Side-chain replacements in a nanobody designed against LolB

The target was the outer-membrane lipoprotein LolB from Thioalkalivibrio, taken as the sequence: MRSMVTVMRGARRAALVLTVLTLAACAARPPAPVVEDAPDAFEAHRALVQRLDPWSLTGRLALDADGQQWHTNVRWRQSGEAFDIRLFGPFGRDAGHVQGDEHGAMLRSSDGERFAADDVDRLVADVLGWRLPVSGMRYWVTGLPAPGTPYRPQYDDAGRLARLEQSGWTVEFQRYRNSPAPALPDRLDLTYDDIRLRVLVDQWNVTP

The starting nanobody, numbered sequentially rather than by an antibody scheme, was: EVQLVESGGGLVQAGGSLRLSCVASGITYGRLYMAWYRQPPGNERDWVATIFLWQTKYADSVKGRFTVSRDNAKNTLYLQMNSLEPEDTATYYCWDKATNIWGQGTLVTVSS

Co-folded model of the target and the binder:
Amino acid sequence: MRSMVTVMRGARRAALVLTVLTLAACAARPPAPVVEDAPDAFEAHRALVQRLDPWSLTGRLALDADGQQWHTNVRWRQSGEAFDIRLFGPFGRDAGHVQGDEHGAMLRSSDGERFAADDVDRLVADVLGWRLPVSGMRYWVTGLPAPGTPYRPQYDDAGRLARLEQSGWTVEFQRYRNSPAPALPDRLDLTYDDIRLRVLVDQWNVTP
Amino acid sequence: EVQLVESGGGLVQAGGSLRLSCVASGITYGRLYMAWYRQPPGNERDWVATIFLWQTKYADSVKGRFTVSRDNAKNTLYLQMNSLEPEDTATYYCWDKATNIWGQGTLVTVSS
């Protein structure tokens, strides 16, 4: 019993470590997805994409929730932390405008009502009643995980994200537009419980 | 907190029209997605119509006869009901998605 290592000295640490290792081995589960060991190809891709600033996109959103499906056109401009997201319907009808930066966010409805919050995700939840992941989507639409939050990635043969689980969402990167470089997603499917949000990018505008 | 109060129900002959109103108070939340439901006597609550942003959708049984609209200056959601049929007899409720709040209902009775 009197392991020279066990007593309060290094033996305690070694015995504790050994006990923890054996318990971990008995309860061993597949390790969490490797978030620190992204392929070299992905790290090269991330470096290129992270330099795209400002960027904008035009496209379409489809939200499938509560047994119904909704569509809107989107124009999104991103410059650093500042964002400007415009939603509009057929014939260019203004449907809503969400804008903000690191200090807060504002939503203007089609009839001119204004809502503000310190956090865009809370703002959207309060106004629409769904927890839509706007703060994460800024990164996901470019093919990157959001920083500062754990995630579980899957990569395609070119080392780009094919699938991402982050913040309770599953993101499927269904298609990339490969030209001009760097490749950017042009079709994403986001799911959380019974909510499905599809993003189809018609045009990327990235300033070289 | 949001409160929803329906009004405009009543007795009407078949083929007639009614306009229901749903007045919302406490408007800091959730007015972009609203719906009308109805509960026929002795039956479950059925979906009637939804408005989300600029888009509207209708149950098949009311398409072409009912129109949902909104007047945001008055914080009011409307249901215009035309060509009413006895099967439209129900208590009509408005619902706000963001708060999951229901109104108390307004009764519509359509007589032959």
């Amino acid at each position: 019993m009197r392991s020279m290592v066990t007593v309060m000295r290094g033996a305690r640490r070694a015995a504790l470590v050994l006990t923890v290792l054996t318990l971990a081995a008995c309860a061993a589960r597949p390790p969490a997805p490797v978030v620190e060991d992204a392929p070299d190809a992905f790290e090269a891709h991330r470096a290129l994409v992270q330099r795209l600033d400002p960027w904008s996109l035009t496209g379409r959103l489809a939200l499938d929730a509560d047994g119904q499906q909704w569509h809107t056109n989107v124009r999104w401009r991103q410059s650093g932390e500042a964002f400007d997201i415009r939603l509009f319907g057929p014939f260019g009808r203004d449907a809503g405008h969400v804008q903000g930066d690191e200090h807060g966010a504002m939503l203007r409805s089609s009839d001119g009502e204004r809502f503000a919050a310190d956090d865009v995700d809370r703002l959207v939840a309060d106004v629409l009643g769904w927890r839509l992941p706007v703060s994460g989507m800024r990164y996901w639409v470019t093919g990157l995980p959001a920083p500062g939050t754990p995630y579980r990635p899957q990569y395609d043969d070119a080392g780009r994200l094919a699938r991402l689980e982050q913040s309770g969402w599953t993101v499927e990167f269904q298609r990339y537009r490969n030209s001009p470089a760097p490749a950017l997603p042009d079709r994403l499917d986001l799911t959380y419980d019974d909510i499905r949000l599809r993003v189809l990018v018609d045009q990327w505008n990235v300033t070289p | 907190e949001v409160q929803l109060v329906e009004s405009g129900g009543g007795l009407v002959q078949a083929g007639g029209s009614l306009r229901l109103s749903c007045v919302a108070s406490g408007i800091t939340y959730g007015r972009l997605y609203m719906a009308w439901y109805r509960q026929p006597p002795g039956n479950e609550r059925d979906w009637v119509a939804t408005i989300f942003l600029w888009q509207t959708k209708y149950a098949d049984s009311v398409k072409g006869r009912f129109t949902v609209s909104r007047d945001n200056a008055k914080n009011t959601l409307y249901l215009q009901m035309n060509s009413l049929e006895p099967e439209d007899t129900a208590t009509y409720y408005c619902w706000d998605k963001a708060t999951n709040i229901w109104g108390q209902g307004t009764l519509v009775t359509v007589s032959s």

All structures and all effects on binding described here were computed predictions, and none was measured.

In the first round, predicted engagement of the target waned with the binder replacement L53V. This CDR2 leucine had only grazed target A95, and with valine no reliable pose was found. So faint a contact hardly explained the loss, although a shorter side chain may have lacked the necessary reach. The starting design remained the template, the best design so far and the basis for the next variant.

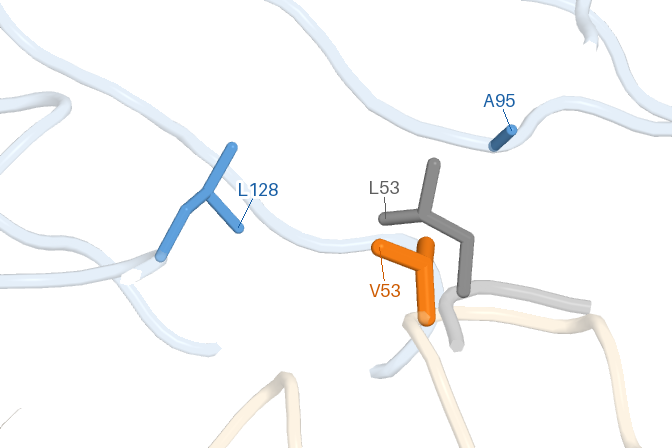
L53V is shown near target A95 and L128, with the old side chain in gray, the new one in orange and target residues in blue. These views use one predicted model apiece and draw its polar contacts as dashes; the text follows the consensus of the predictions, so the two can differ.

Next came L53A, which tended to worsen modelled binding. Alanine cut the side chain near target A95 back to a methyl group, and again the binder could not be placed with confidence. Together with the valine result, this suggested that position 53 needed bulk, and leucine was retained.

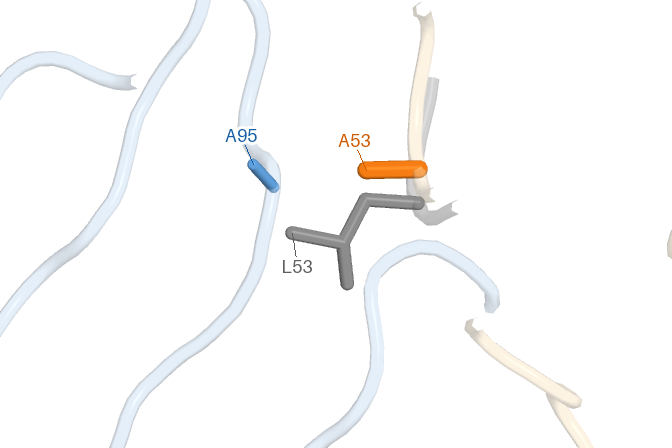
L53A is shown beside target A95.

The binder bearing K57N was predicted to hold the target better than the template did. In CDR2, lysine had hydrogen-bonded to the backbone of target Q69 and rested against target W70. Asparagine preserved both interactions and added a hydrogen bond to target Q68, plausibly because its short amide can both donate and accept. Binder T50 also gained packing against target Q68, and binder Q55 against target H71. This variant became the template.

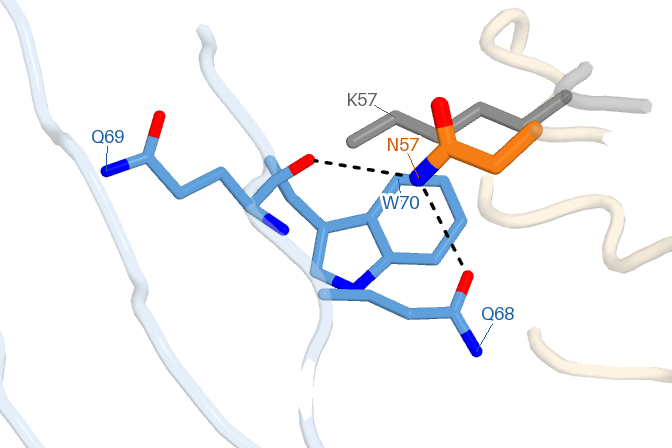
K57N is shown with target Q68, Q69 and W70.

For T56N, the finding was that computed binding improved. The CDR2 threonine had only brushed target W70, and asparagine made no consistent contact, so the benefit was presumably indirect. Elsewhere, binder L32 met target F115, binder Y33 formed a hydrogen bond to target D66, and binder L53 settled against target S109, while binder W54 left target F88, G89 and P90. T56N was carried forward.

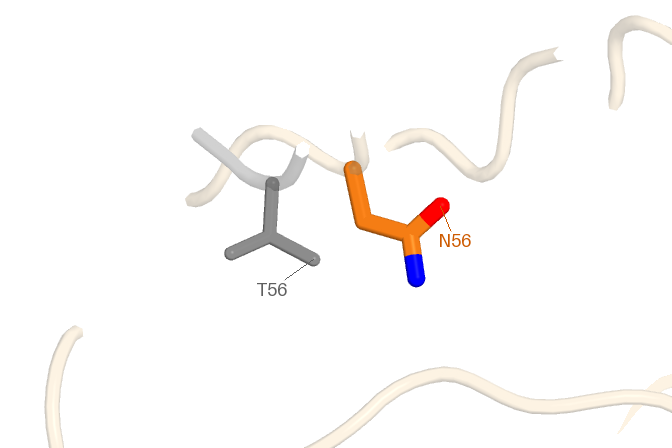
T56N is shown with no target residue near enough to be drawn.

Modelled engagement of the target by the G30E+Y33F variant fell sharply. In CDR1, G30 had scarcely met target V127, whereas Y33 had hydrogen-bonded to target D66 and packed against target W70 and W130. The variant had no dependable pose. Losing the tyrosine hydroxyl could have been responsible, as could placing a charged side chain at a flexible glycine site, and the two effects were not separated. Neither replacement was kept.

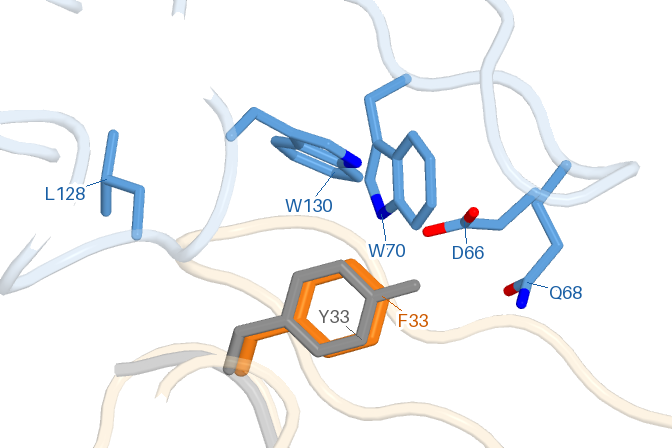
Y33F is shown among target D66, Q68, W70, L128 and W130.

The following round introduced Y33R, which greatly worsened predicted binding. Arginine still lay against target W70 and W130, and it exchanged the hydrogen bond to target D66 for a salt bridge. The contacts therefore did not account for the result. One possibility was that a rigid, neutral ring suited these tryptophans better than a flexible, charged chain. Tyrosine stayed in the template.

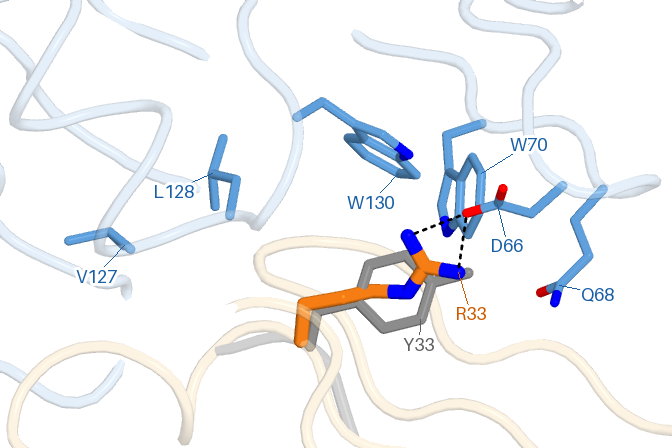
Y33R is shown with its target neighbours, including D66, W70 and W130.

The binder bearing L32I was expected to bind less well than the template. This CDR1 leucine had packed against target S109, F115, V127 and L128, and isoleucine kept all but F115. Binder W54 shifted toward target G89 and P90, giving up target W70 and its hydrogen bond to the target H71 backbone. Binder L53 also lost target S109, though framework N72 gained packing against target D111. Branching closer to the backbone may have altered how the loops were seated, and the replacement was dropped.

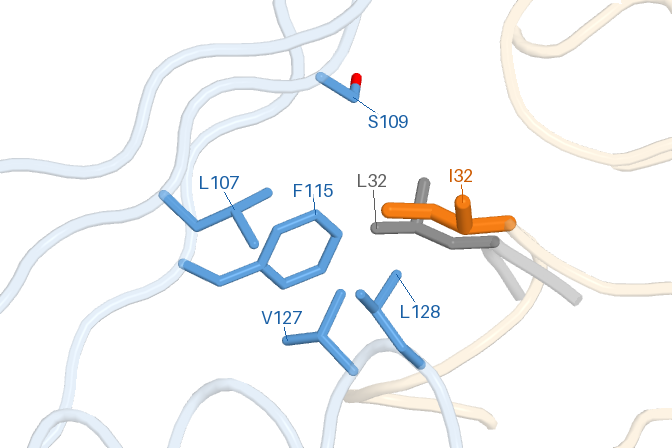
L32I is shown amid target L107, S109, F115, V127 and L128.

The result for G30Y was that computed binding deteriorated. Where glycine had lain at the edge of contact with target V127, tyrosine reached target F115. However, binder Q55 lost its hydrogen bond to the target H71 backbone, and binder W54 traded target L87 for G89. The new aromatic contact apparently did not repay these changes in CDR2, and the template was unchanged.

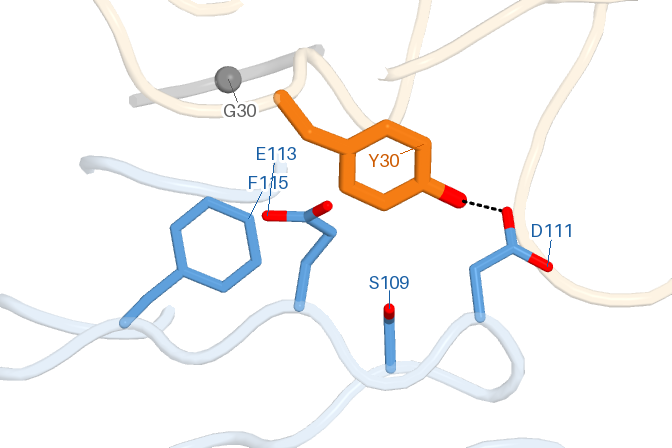
G30Y is shown near target S109, D111, E113 and F115, with the old binder superimposed on the new pose.

Predicted engagement by the K97T variant waned markedly. The CDR3 lysine had formed a salt bridge with target D66 and lain along target G129 and W130, but with threonine no credible complex emerged. A short, neutral side chain could supply neither the charge nor the reach of lysine, which offered a likely explanation. K97 was retained.

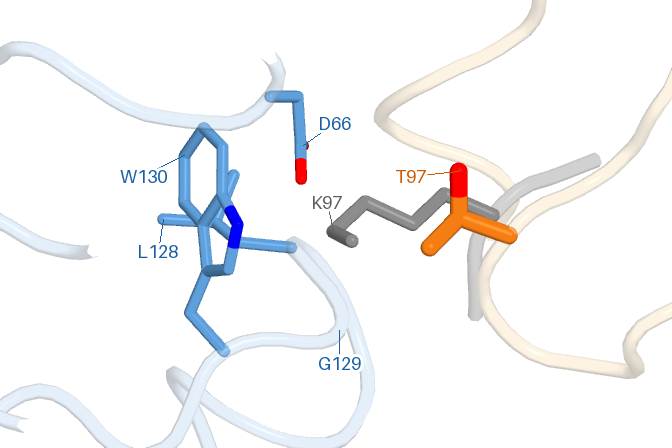
K97T is shown with target D66, L128, G129 and W130, the variant being superimposed on the earlier design's pose.

Another round tested L32F, which tended to weaken modelled binding. Phenylalanine kept the leucine's contacts with target S109, V127 and L128, but touched L107 in place of F115. Binder Y33 lost its hydrogen bond to target D66, binder L53 left target S109, and binder W54 moved from target W70 toward F88, G89 and P90. As with isoleucine, a different shape at position 32 seemed to disturb neighbouring contacts, and leucine stayed.

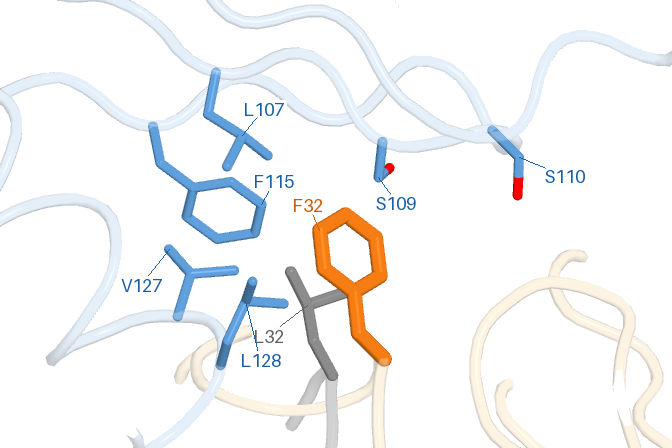
L32F is shown among target residues including L107, S109, F115, V127 and L128.

The binder bearing L53H+Q55I was predicted to hold the target far less well than the template. Binder L53 had packed against target S109 and bonded through its backbone to target S110. Binder Q55 had hydrogen-bonded to the backbone of target Q69 and H71, while packing against target W70 and bonding to it through its own backbone. The variant could not be reliably positioned. Either the polarity of histidine or the loss of the glutamine amide might have been the cause, and both replacements were discarded.

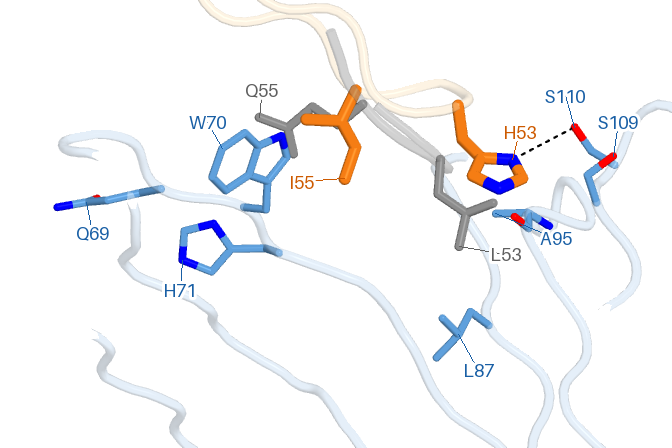
L53H+Q55I is shown with target Q69, W70, H71, L87, A95, S109 and S110.

For G30S+W54Y, the outcome was a decline in computed binding. Serine only skimmed target F115, much as glycine had skimmed target V127. The CDR2 tryptophan had packed against target W70, H71, T72, L87 and A95. Tyrosine kept T72, A95 and the hydrogen bond to the H71 backbone, but otherwise lay against target G89, P90 and R93. The smaller ring may have covered the strands less well, although a contribution from serine could not be excluded. The pair was not adopted.

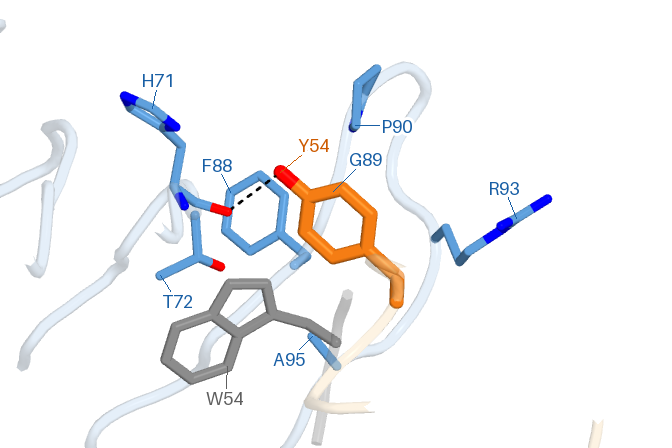
W54Y is shown beside target H71, T72, F88, G89, P90, R93 and A95.

Modelled engagement of the target by the L53F variant intensified. Leucine had packed only against target S109, whereas phenylalanine also reached target L87, G96, V98 and L107, though without the backbone hydrogen bond to target S110. Among the accompanying changes, binder F52 gained target L63, binder Y33 gained target L128, and binder L32 exchanged target L128 for L107. The ring appeared to fill a largely hydrophobic patch on the strands, consistent with the poorer results for valine and alanine. L53F entered the template.

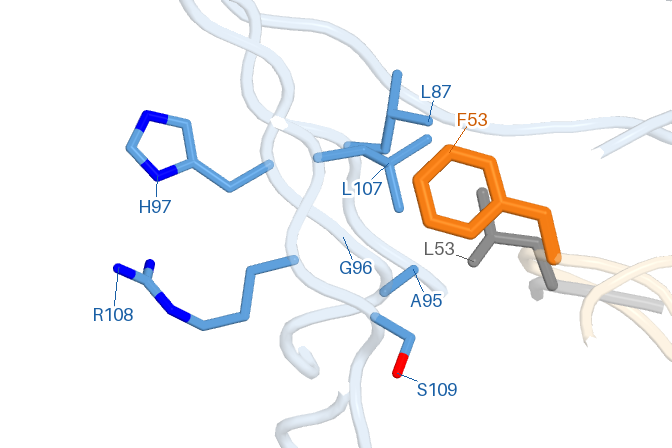
L53F is shown with target residues including L87, G96, L107 and S109.

Then came N57R, which made predicted binding much worse. Arginine kept the hydrogen bond to the target Q69 backbone and lay against target W70, but lost the bond to target Q68. Binder Q55 also lost its bonds to the backbone of target Q69 and H71, and gains elsewhere, such as a bond from binder R31 to the target D126 backbone, evidently did not compensate. Since lysine had also fared worse than asparagine, long cationic side chains seemed ill suited here. N57 was kept.

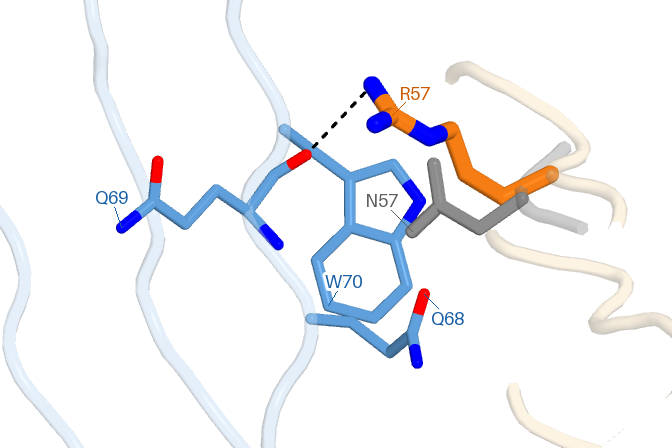
N57R is shown alongside target Q68, Q69 and W70.

The binder bearing Y33A+F52K was expected to bind far more weakly than the template. Both aromatic residues had packed against target W70, L128 and W130, with Y33 also bonding to target D66 and the CDR2 residue F52 touching target L63. No trustworthy pose remained. Removing one ring and turning the other into a charged chain probably dismantled a hydrophobic cluster, though the share of each replacement was unknown. Neither was carried forward.

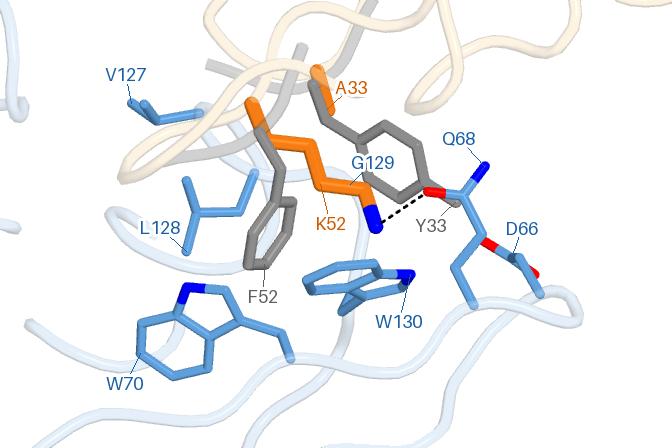
Y33A+F52K is shown among target residues including D66, W70, L128 and W130.

The finding for Q55H was that computed binding deteriorated severely. Glutamine had bridged the backbone of target Q69 and H71 while lying against target W70, and with histidine the placement of the binder became uncertain. Histidine can also form hydrogen bonds, but its ring presumably could not reproduce the reach and geometry of the amide along this strand. The template kept Q55.

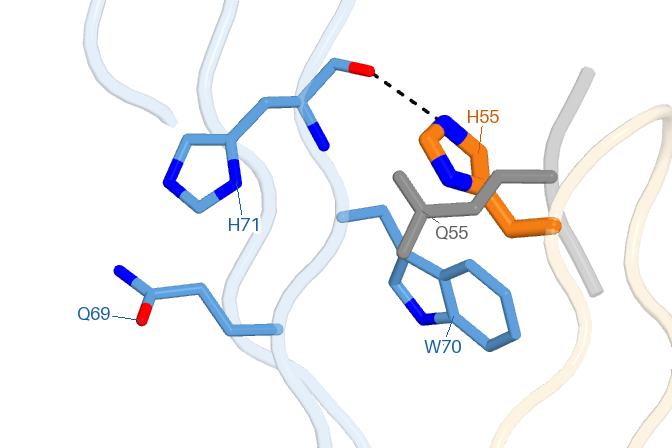
Q55H is shown next to target Q69, W70 and H71.

Predicted engagement by the G30L+A98P variant strengthened. G30 had by then formed a backbone-to-backbone hydrogen bond with target D126, whereas leucine merely brushed target F115. In CDR3, alanine had made only glancing contact with target A125, D126 and G129, whereas proline packed against target L128 and G129. Binder L32 also regained target S109. Proline may have added packing while stiffening the loop, but neither replacement was tested alone, so the gain belonged to the pair. Both joined the template.

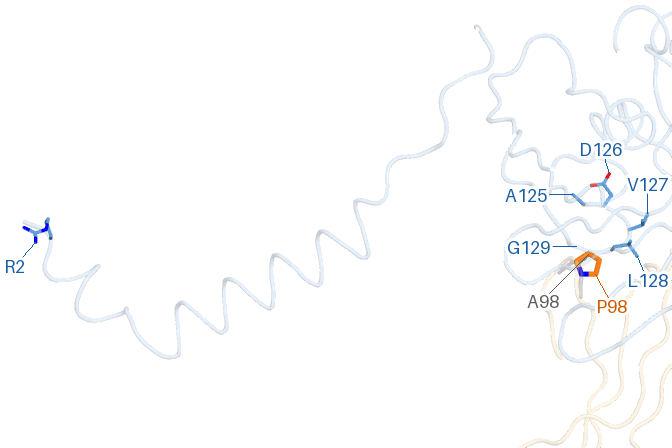
A98P is shown with target residues including A125, D126, V127, L128 and G129.

A further round brought R31W, which tended to reduce modelled binding. The CDR1 arginine had only lightly touched target D126 and V127, and tryptophan found no lasting contact. The adjacent binder L32 lost its packing against target S109 and its backbone hydrogen bond with target V127, suggesting that the bulky ring had displaced the loop. R31 was retained.

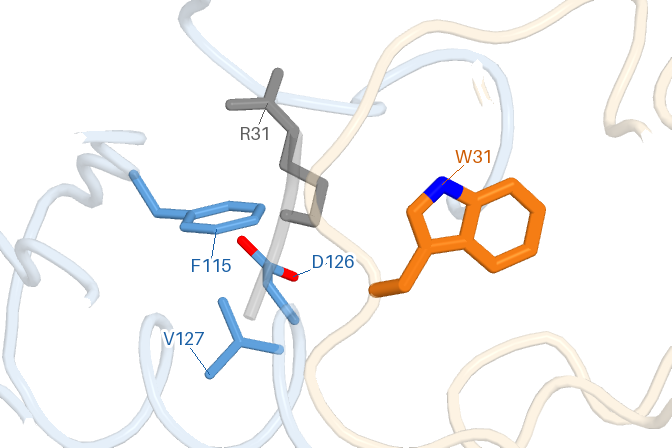
R31W is shown near target F115, D126 and V127.

The best design overall carried G30L+L53F+T56N+K57N+A98P, had a confidently modelled interface, and was predicted to bind far better than the starting nanobody. Its sequence was: EVQLVESGGGLVQAGGSLRLSCVASGITYLRLYMAWYRQPPGNERDWVATIFFWQNNYADSVKGRFTVSRDNAKNTLYLQMNSLEPEDTATYYCWDKPTNIWGQGTLVTVSS

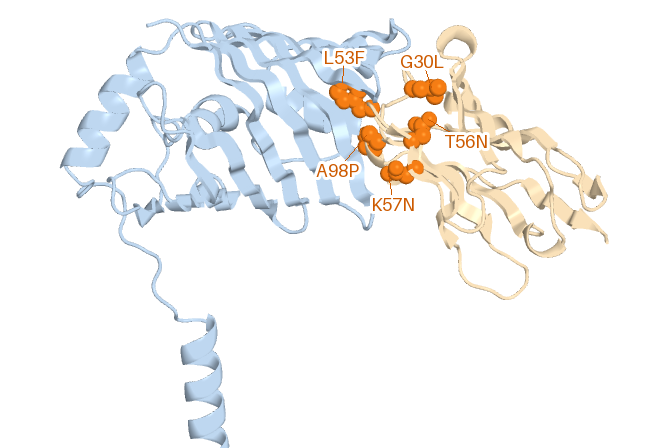
The whole final complex is shown with the target in pale blue, the binder in pale orange and the side chains that differ from the start as orange spheres.

Taken together, the predictions favored an interface carried largely by CDR2 and supported by CDR1. Aromatic side chains were preferred at its centre: binder Y33 and F52 against target W70, L128 and W130, binder F53 against target L87, V98 and L107, and binder W54 along target W70 to T72. Beside them, the favored residues at binder positions 55 and 57 were the neutral amides glutamine and asparagine, which hydrogen-bonded along the target strand from Q68 to H71. The models also preferred leucine at binder position 32, lysine over threonine at 97, asparagine at 56 despite its lack of steady contact, and L30 together with P98. They disfavored small residues at binder position 53, long positive side chains at 33 and 57, histidine at 55, isoleucine or phenylalanine at 32, and the large aromatic rings tried at 30 and 31.